The starting design is a 72-residue minibinder with four helices, modelled against a bacterial lipid/polyisoprenoid-binding YceI-like domain-containing protein.

Target sequence: MYTVSGNNRVDFTAYAPMHTFRGWAEQGFSGTIDADFEKGTLRTMEAAVNTLDFTTGDDERTRAMSDYFDFPAHPRSSFVMTQCRSLAKAGSGYKAEITGILDFAGIRRQLPLTCMLIMQKEHIDLALTFKWSFKAYGLKAPRLLFLKVKDIVDIRVHLEFYAKEGE

Starting binder sequence: GKMTKEELLELLSSMSVDESVDFFVARGLNKEDYEDEEYDEEDEEDIEYDSKKYGTEPKYLRFQILLVVKPQ

A model of the two together, with the target as the first chain:
């Protein structure tokens, strides 16, 4: 059993008419992986982050984002794997094809992911990217007149998972 | 007349957040004052909904500009 610790980060990139709109979180993470890599079995994969730990690098814009998604009412976003479709050796680690439920802003949707698990000396690096859609979550992208943020947001995730004592 | 999409984007690209707020306060948020030949039915409904919800109050207009128009 492995749990999130160490250095973790989620980045998003949204696309506004005249610039990219970036944000990230570097703290407030939790999560677990339960796997038998010799047998190729991934039993549990879940992660969460505090929504109020996201920043855009500008306090006022971060507040605008928080108000837009109502983060105070939805203080955690989480992903819980419901199916591991495959777990295969790839380079210095494993490539996992999984499906799970992403809970964001109080809305739950199924999300297939391809994850890279890189086996390090003392931890596992989890790396993945995916595309997130406002419409898929019943939301509208921010807009002002015909100026609107693109529906698709690019997400990049890097998490470190450390073995629990006795595992 | 009407301000084209290209004219608006070029103008806004040279403005600060504060200047952009002042621009929209002075000019307004009526779609009829702006030219956009690619509007569809969904876009028109979204624009009308946003205008009603947020109005032209400087605080909410500032939030829309921060999320949609301006970099850091």
């Amino acid at each position: 059993m492995y749990t999130v610790s160490g250095n973790n980060r989620v980045d998003f990139t949204a696309y506004a008419p005249m610039h990219t709109f970036r944000g990230w979180a570097e703290q407030g993470f939790s999560g677990t992986i339960d796997a038998d890599f010799e047998k190729g079995t991934l039993r549990t994969m879940e992660a969460a982050v505090n929504t109020l730990d996201f920043t855009t690098g500008d306090d006022e814009r971060t507040r605008a984002m928080s108000d837009y998604f109502d983060f105070p009412a939805h203080p955690r976003s989480s992903f819980v794997m419901t199916q591991c479709r495959s777990l295969a050796k790839a380079g210095s680690g494993y490539k996992a094809e999984i499906t799970g439920i992403l809970d964001f802003a109080g809305i739950r949707r199924q999300l297939p992911l391809t994850c890279m698990l890189i086996m390090q000396k003392e931890h596992i690096d989890l790396a993945l990217t995916f595309k997130w859609s406002f419409k898929a979550y019943g939301l509208k992208a921010p807009r002002l007149l015909f100026l609107k943020v693109k529906d698709i947001v690019d997400i990049r995730v890097h998490l470190e998972f450390y073995a629990k004592e006795g595992e | 007349g009407k301000m084209t999409k290209e004219e608006l984007l070029e103008l806004l690209s040279s403005m600060s957040v504060d200047e952009s707020v002042d621009f929209f306060v002075a000019r307004g948020l009526n779609k009829e004052d702006y030219e956009d030949e690619e509007y569809d039915e969904e876009d028109e409904e979204d624009i009308e909904y946003d205008s009603k919800k947020y109005g032209t109050e400087p605080k909410y207009l500032r939030f829309q500009i921060l999320l949609v128009v301006k970099p850091q």

The binder gathers around a hydrophobic target loop running from Leu144 to Leu147, touching it with Leu8, Phe24, Leu29, Tyr34, Tyr39 and Ile47, among others. Acidic side chains on binder helix 3 pair with target Lys135, Lys140, Arg143 and Lys148. Helix 4 lies against a target helix and sets the binder's Leu67 among target Phe21, Ala64, Met65, Tyr68 and Pro142.

All structures and outcomes here come from computation, with no experimental measurement. Each variant is made from the best binder so far, the incumbent, and compared with it.

The first variant combines Tyr34Leu and Pro71Lys, and predicted binding is essentially unchanged. The smaller leucine keeps target Phe146 but lets go of target Leu145, while the lysine gives up proline's contact with target His19 and only grazes target Met18. Gains elsewhere, including a salt bridge from binder Lys70 to target Asp58, may offset these losses. The starting design remains the incumbent.

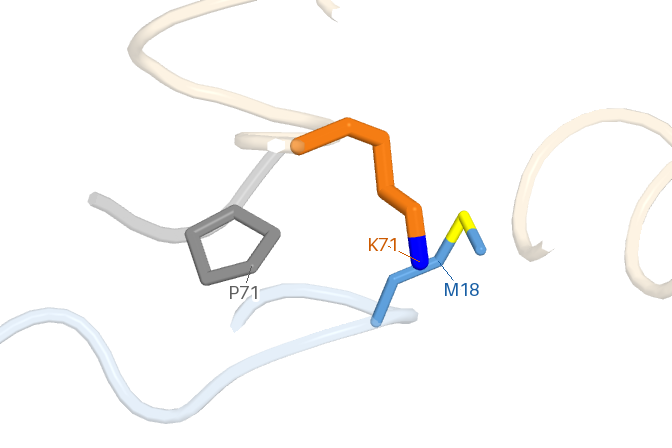
Pro71Lys near target Met18, with the old binder laid onto the new pose, the old side chain gray, the new one orange and target residues blue. The close-ups each come from a single predicted structure, whose polar contacts are dashed; the text follows the consensus of the predictions, so the two can differ.

Asp36Pro, Leu61Tyr and Leu66Arg together make predicted binding far weaker. In the incumbent, Leu61 rests on target Leu144, Leu66 rests on target Glu60, and Asp36 hardly reaches the target. The variant cannot be placed reliably, so its contacts are unknown. Larger side chains may crowd helix 4, or proline may distort its loop.

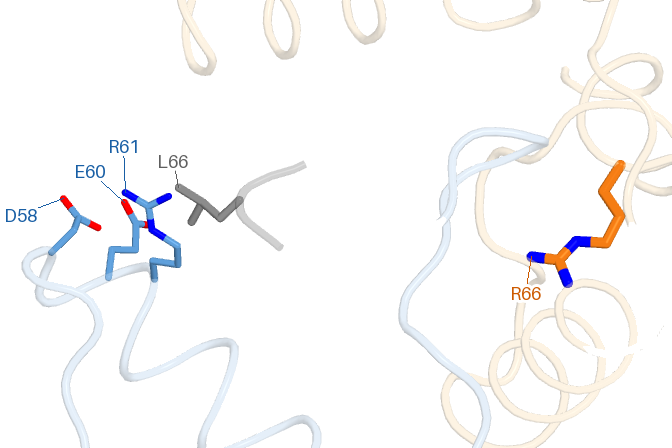
Leu66Arg beside target Asp58, Glu60 and Arg61, with the variant laid onto the earlier pose.

With Phe63Ile and Gln72Asn, predicted affinity is higher. The binder's phenylalanine lies across target Arg63, Ala64 and Asp67, whereas isoleucine meets target Ala64 and Tyr68, a more hydrophobic setting. At the binder's tip, a glutamine that only brushes target Arg61 becomes an asparagine hydrogen-bonded to the backbone of target Arg22 and Thr56. Either change could account for the gain, and both are carried forward.

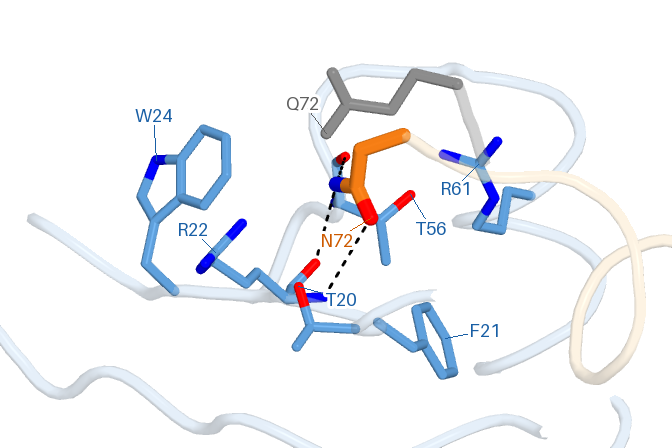
Gln72Asn with target residues including Arg22, Thr56 and Arg61.

The variant carrying Glu6Lys, Asp33Asn and Tyr39Phe is superior by the score and becomes the incumbent. Binder positions 6 and 33 make no lasting target contact before or after. Position 39 stays on target Phe146, now joined by binder Glu38 and Asp43, while binder Asp40 pairs with target Lys148. Removing the hydroxyl may let this loop settle closer, although the other changes also make the binder less negative and could contribute.

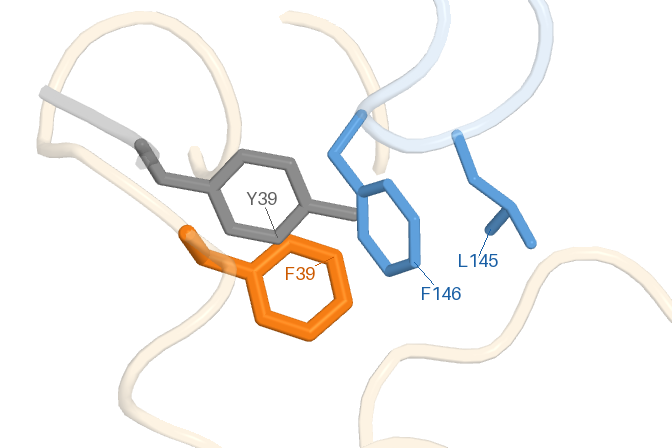
Tyr39Phe beside target Leu145 and Phe146.

Leu29Ala, Asp46Glu and Leu67Ser give what is expected to be a much weaker binder. No trustworthy pose emerges. A small, polar serine is probably a poor substitute for Leu67 in the hydrophobic pocket around target Phe21 and Met65. However, the variant also shortens a side chain that touches target Leu145 and lengthens the acid that bridges target Lys140 and Arg143, so the cause is not isolated.

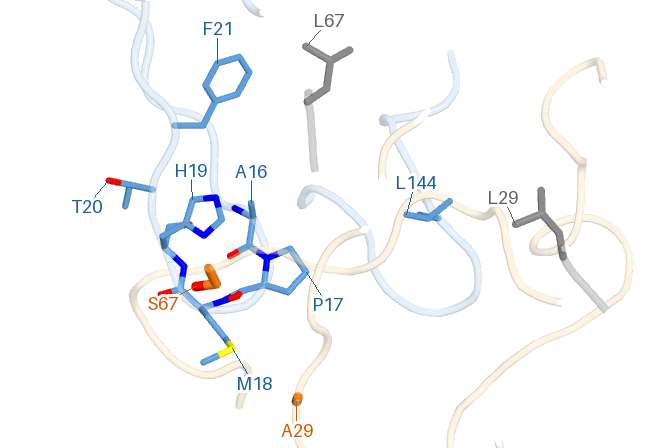
Leu67Ser and Leu29Ala, laid onto the earlier pose, with target residues including Phe21 and Leu144.

Pairing Lys31Pro with Phe39Tyr is computed to be unfavorable. The proline just grazes target Leu145, where the lysine has no steady contact. The restored tyrosine still touches target Phe146, but the neighboring contacts of binder Glu38, Asp40 and Asp43 disappear. Because these arrive with phenylalanine and leave with it, the hydroxyl is a plausible cause.

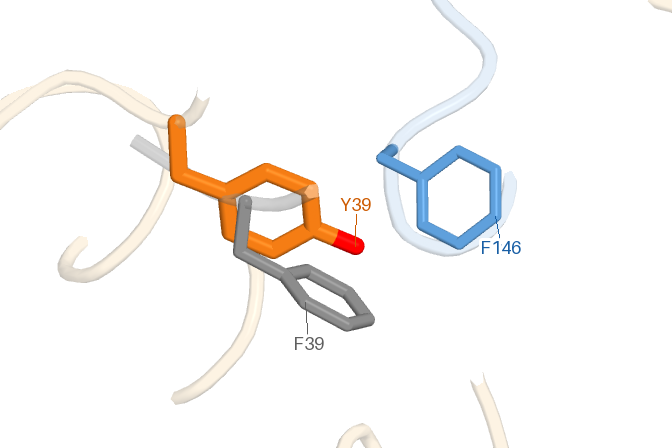
Phe39Tyr against target Phe146.

Predicted affinity is lower with Phe39Asp and Glu42Asp. Aspartate at binder position 39 offers no ring to lay against target Phe146, and that contact goes, along with those of binder Glu38 and Asp43 to the same residue. At position 42 the charge is preserved, yet the salt bridge to target Lys135 is lost, probably because aspartate is one carbon shorter.

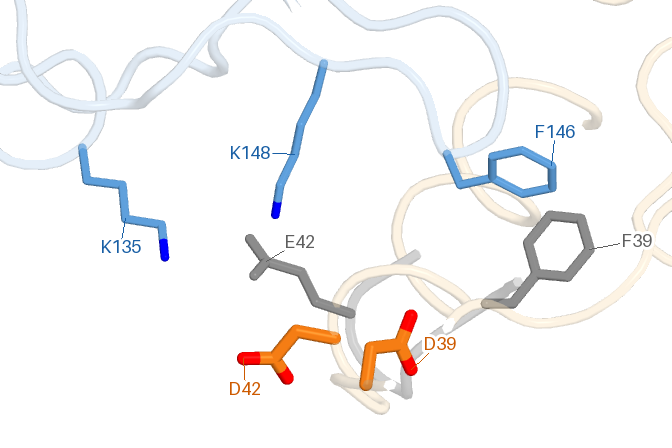
Glu42Asp and Phe39Asp with target Lys135, Phe146 and Lys148.

A variant with Leu29Ala, Ile47Val and Lys70Arg is far inferior by the score. The incumbent's Leu29 and Ile47 both lean on target Leu145, and its Lys70 pairs with target Asp58. Trimming both hydrophobic side chains may leave a gap, and arginine keeps the charge but alters its geometry. Without a dependable pose, these remain conjectures.

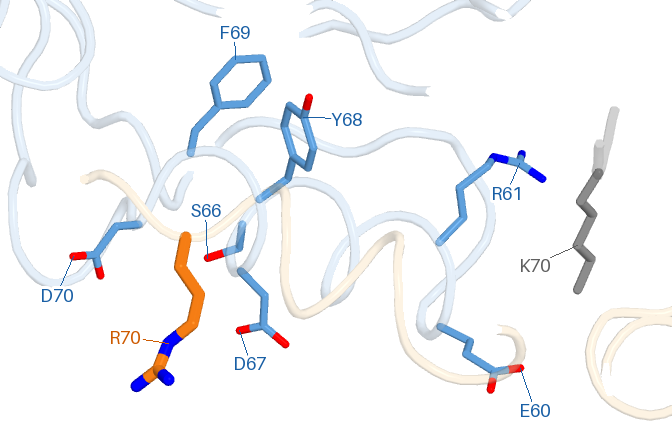
Lys70Arg, laid onto the earlier pose, with target residues including Glu60, Arg61 and Asp67.

Asp40Ser, Ile47Ser and Gln64Val lead to weaker predicted binding. Each removes something from the binder: Ser40 has no salt bridge to target Lys148, Ser47 no longer covers target Leu145, and Val64 still touches target Leu144 but loses the hydrogen bond to the backbone of target Arg143. Valine's side chain has no polar group to make such a bond. A new contact between binder Phe39 and target Leu145 apparently does not compensate.

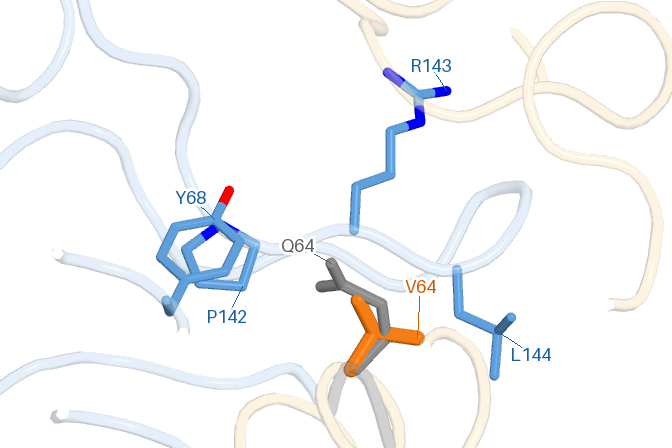
Gln64Val among target Tyr68, Pro142, Arg143 and Leu144.

Leu8Phe with Leu67Asp is computed to be strongly unfavorable. The phenylalanine keeps leucine's contacts and adds target Leu145. The aspartate, however, abandons the hydrophobic pocket, making instead a salt bridge to target Arg61 and a backbone hydrogen bond to target His19. Burying a charge is costly, and the likeliest reading is that these polar contacts cannot repay the lost packing.

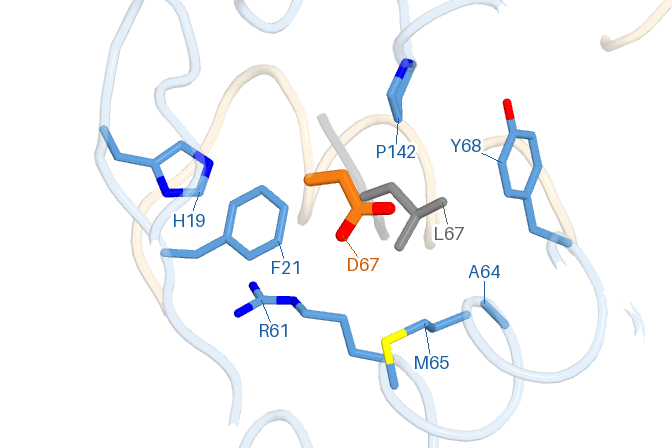
Leu67Asp with target His19, Phe21, Arg61, Ala64, Met65, Tyr68 and Pro142.

With Glu38Trp and Val68Ile, the design is expected to be a weaker binder. Despite its size, tryptophan only skims target Phe146, on which the glutamate rests. Isoleucine retains valine's contacts and adds target Leu144. Elsewhere, binder Asp40 parts from target Lys148 and binder Asp43 from target Phe146, suggesting that the extra bulk unsettles the fit around the target loop.

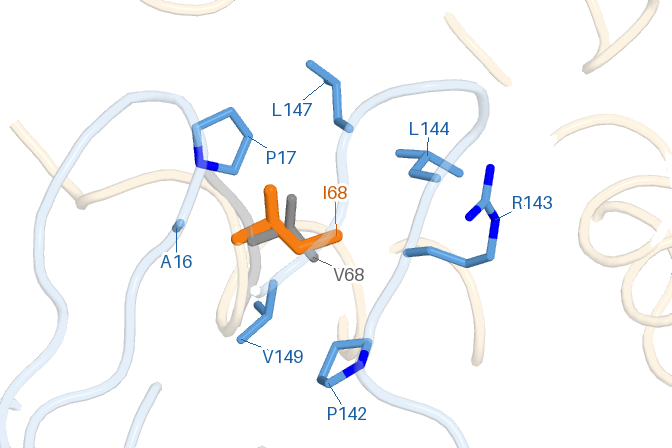
Val68Ile among target residues including Pro17, Pro142, Leu144 and Leu147.

Predicted affinity is far lower for Glu38Leu with Leu67Ala, and the binder's placement becomes uncertain. The first change alters a residue lying on target Phe146, and the second leaves only a methyl group for the hydrophobic pocket. Serine, aspartate and alanine at binder position 67 all accompany large losses, which suggests that the pocket needs both bulk and nonpolar character, though none is tested alone.

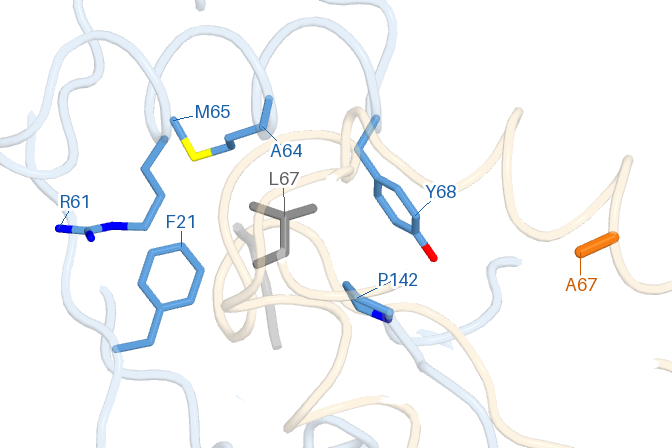
Leu67Ala, laid onto the earlier pose, with target residues including Phe21, Met65 and Tyr68.

Leu29Met and Asp46Tyr make predicted binding much weaker. There is no reliable complex to inspect, but tyrosine lacks the charge with which binder Asp46 holds target Lys140 and Arg143, and it needs more room. Methionine remains hydrophobic, though it may fit differently from leucine against target Leu145.

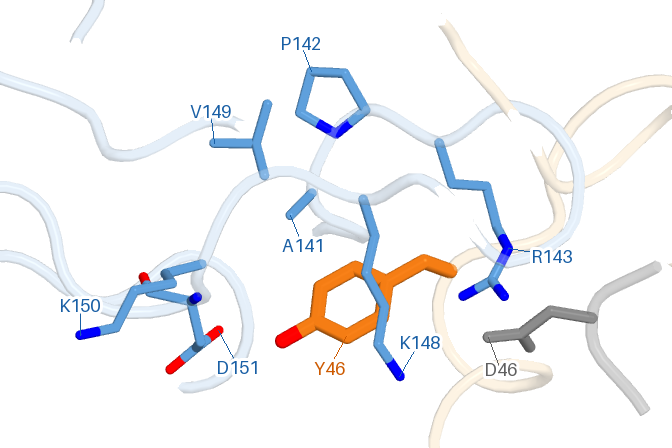
Asp46Tyr, laid onto the earlier pose, with target residues including Arg143 and Lys148.

For Ser20Lys, Lys31Pro and Ile65Val, predicted binding is much stronger, and all three enter the incumbent. Valine sits against target Leu144, which the larger isoleucine scarcely reaches. Proline brushes target Leu145, and binder position 20 still has no steady contact. Salt bridges rearrange: binder Asp46 gains target Lys148 and binder Asp50 gains target Arg143, while binder Asp40 and Asp43 respectively lose those partners.

A subtle reseating may be responsible, but the contacts do not fully explain so large a gain. Lys31Pro also appears in the earlier, unfavorable variant with Phe39Tyr, so proline seems at least tolerable here, adding to the suspicion about tyrosine.

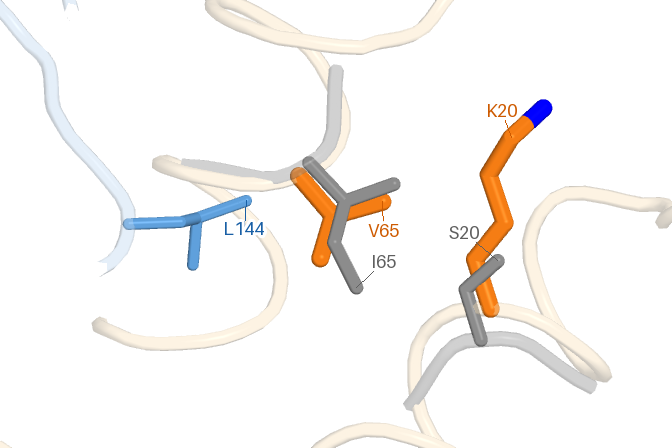
Ile65Val and Ser20Lys, shown with target Leu144.

The combination of Leu29Pro and Lys59Gln is far inferior by the score and yields no convincing pose. In the incumbent, Leu29 only grazes target Leu144 and Leu145, and Lys59 only grazes target Asp67, so direct contacts explain little. Proline may disrupt helix 2. Since alanine and methionine here also accompany large losses, Leu29 may support the binder's own fold.

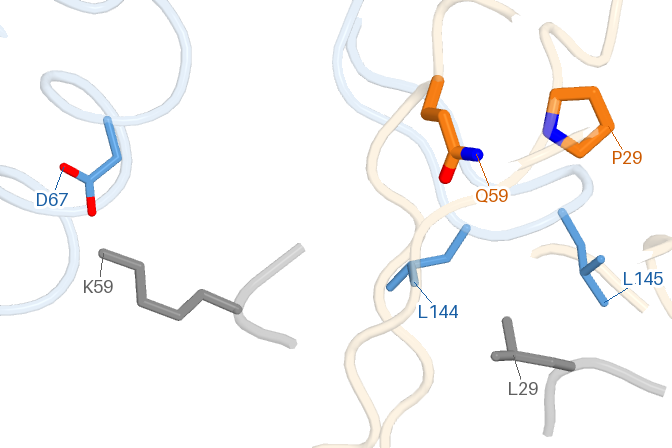
Leu29Pro and Lys59Gln, laid onto the earlier pose, with target Asp67, Leu144 and Leu145.

Asp40Thr and Tyr60Ile lower the predicted affinity. The original side chains make only glancing contact, with target Lys148 and Arg143 respectively, and neither replacement has a steady partner. Losing a negative charge near a basic patch might matter, but the contacts offer no clear explanation.

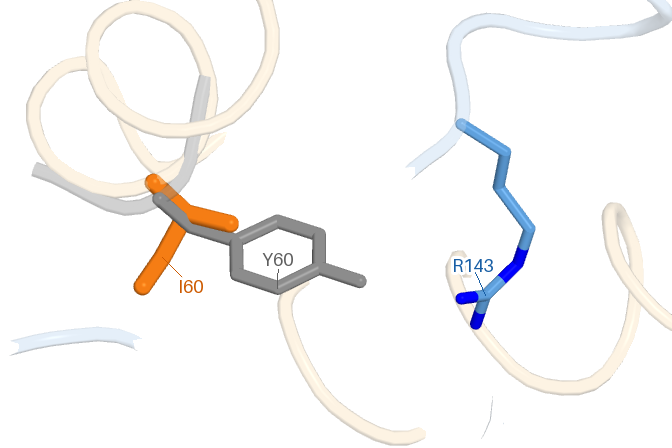
Tyr60Ile near target Arg143.

Asp40Ser, Tyr60Trp and Ile63Arg are computed to be highly unfavorable. Arginine keeps isoleucine's contacts and adds a salt bridge to target Asp67, tryptophan stays at the edge of target Arg143, and serine has no steady contact. Meanwhile, binder Glu38 and Asp43 leave target Phe146, and binder Asp46 loses target Lys148. A looser hold on the target loop appears to outweigh the new charge pair.

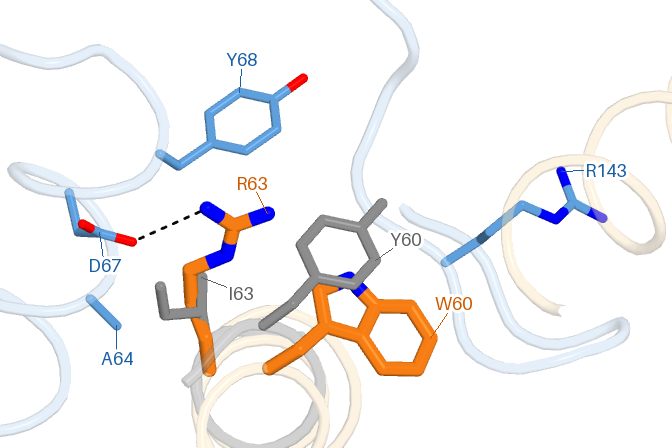
Ile63Arg and Tyr60Trp with target Ala64, Asp67, Tyr68 and Arg143.

The best design overall carries Glu6Lys, Ser20Lys, Lys31Pro, Asp33Asn, Tyr39Phe, Phe63Ile, Ile65Val and Gln72Asn, and its predicted binding is far stronger than that of the starting design.

Final binder sequence: GKMTKKELLELLSSMSVDEKVDFFVARGLNPENYEDEEFDEEDEEDIEYDSKKYGTEPKYLRIQVLLVVKPN

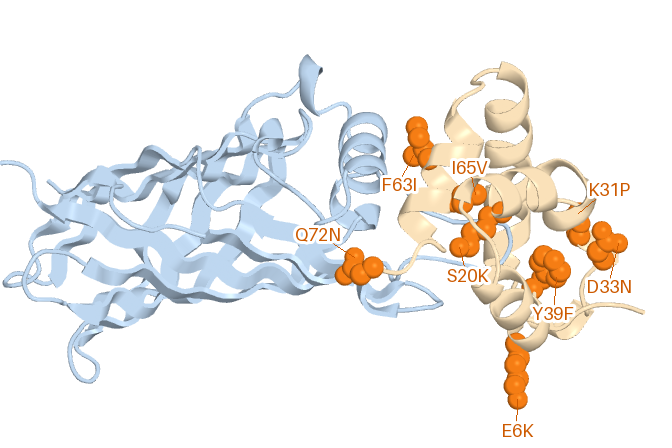
The final complex, with the target pale blue, the binder pale orange and the side chains that differ from the start as orange spheres.

Against this target, the predictions favor closely fitted hydrophobic contacts bordered by acidic side chains, though every positional preference is inferred from changes made in groups. Binder position 67 calls for leucine to fill the pocket formed by target Phe21, Ala64, Met65, Tyr68 and Pro142, with compact, branched Ile63, Val65 and Val68 nearby. The target loop from Leu144 to Leu147 is best surrounded by nonpolar groups, notably binder Phe39 on target Phe146 and binder Ile47 on target Leu145. The target's Lys135, Lys140, Arg143 and Lys148 are matched by the binder's Glu42, Asp43, Asp46 and Asp50, while binder Gln64 supplies a hydrogen bond to the target backbone.

The predictions argue against small or polar residues at binder position 67, tyrosine or aspartate at 39, replacing Leu29, and shortening or removing the acids that face the basic patch. They also disfavor extra bulk or a new salt bridge when it comes at the cost of the fit around target Phe146.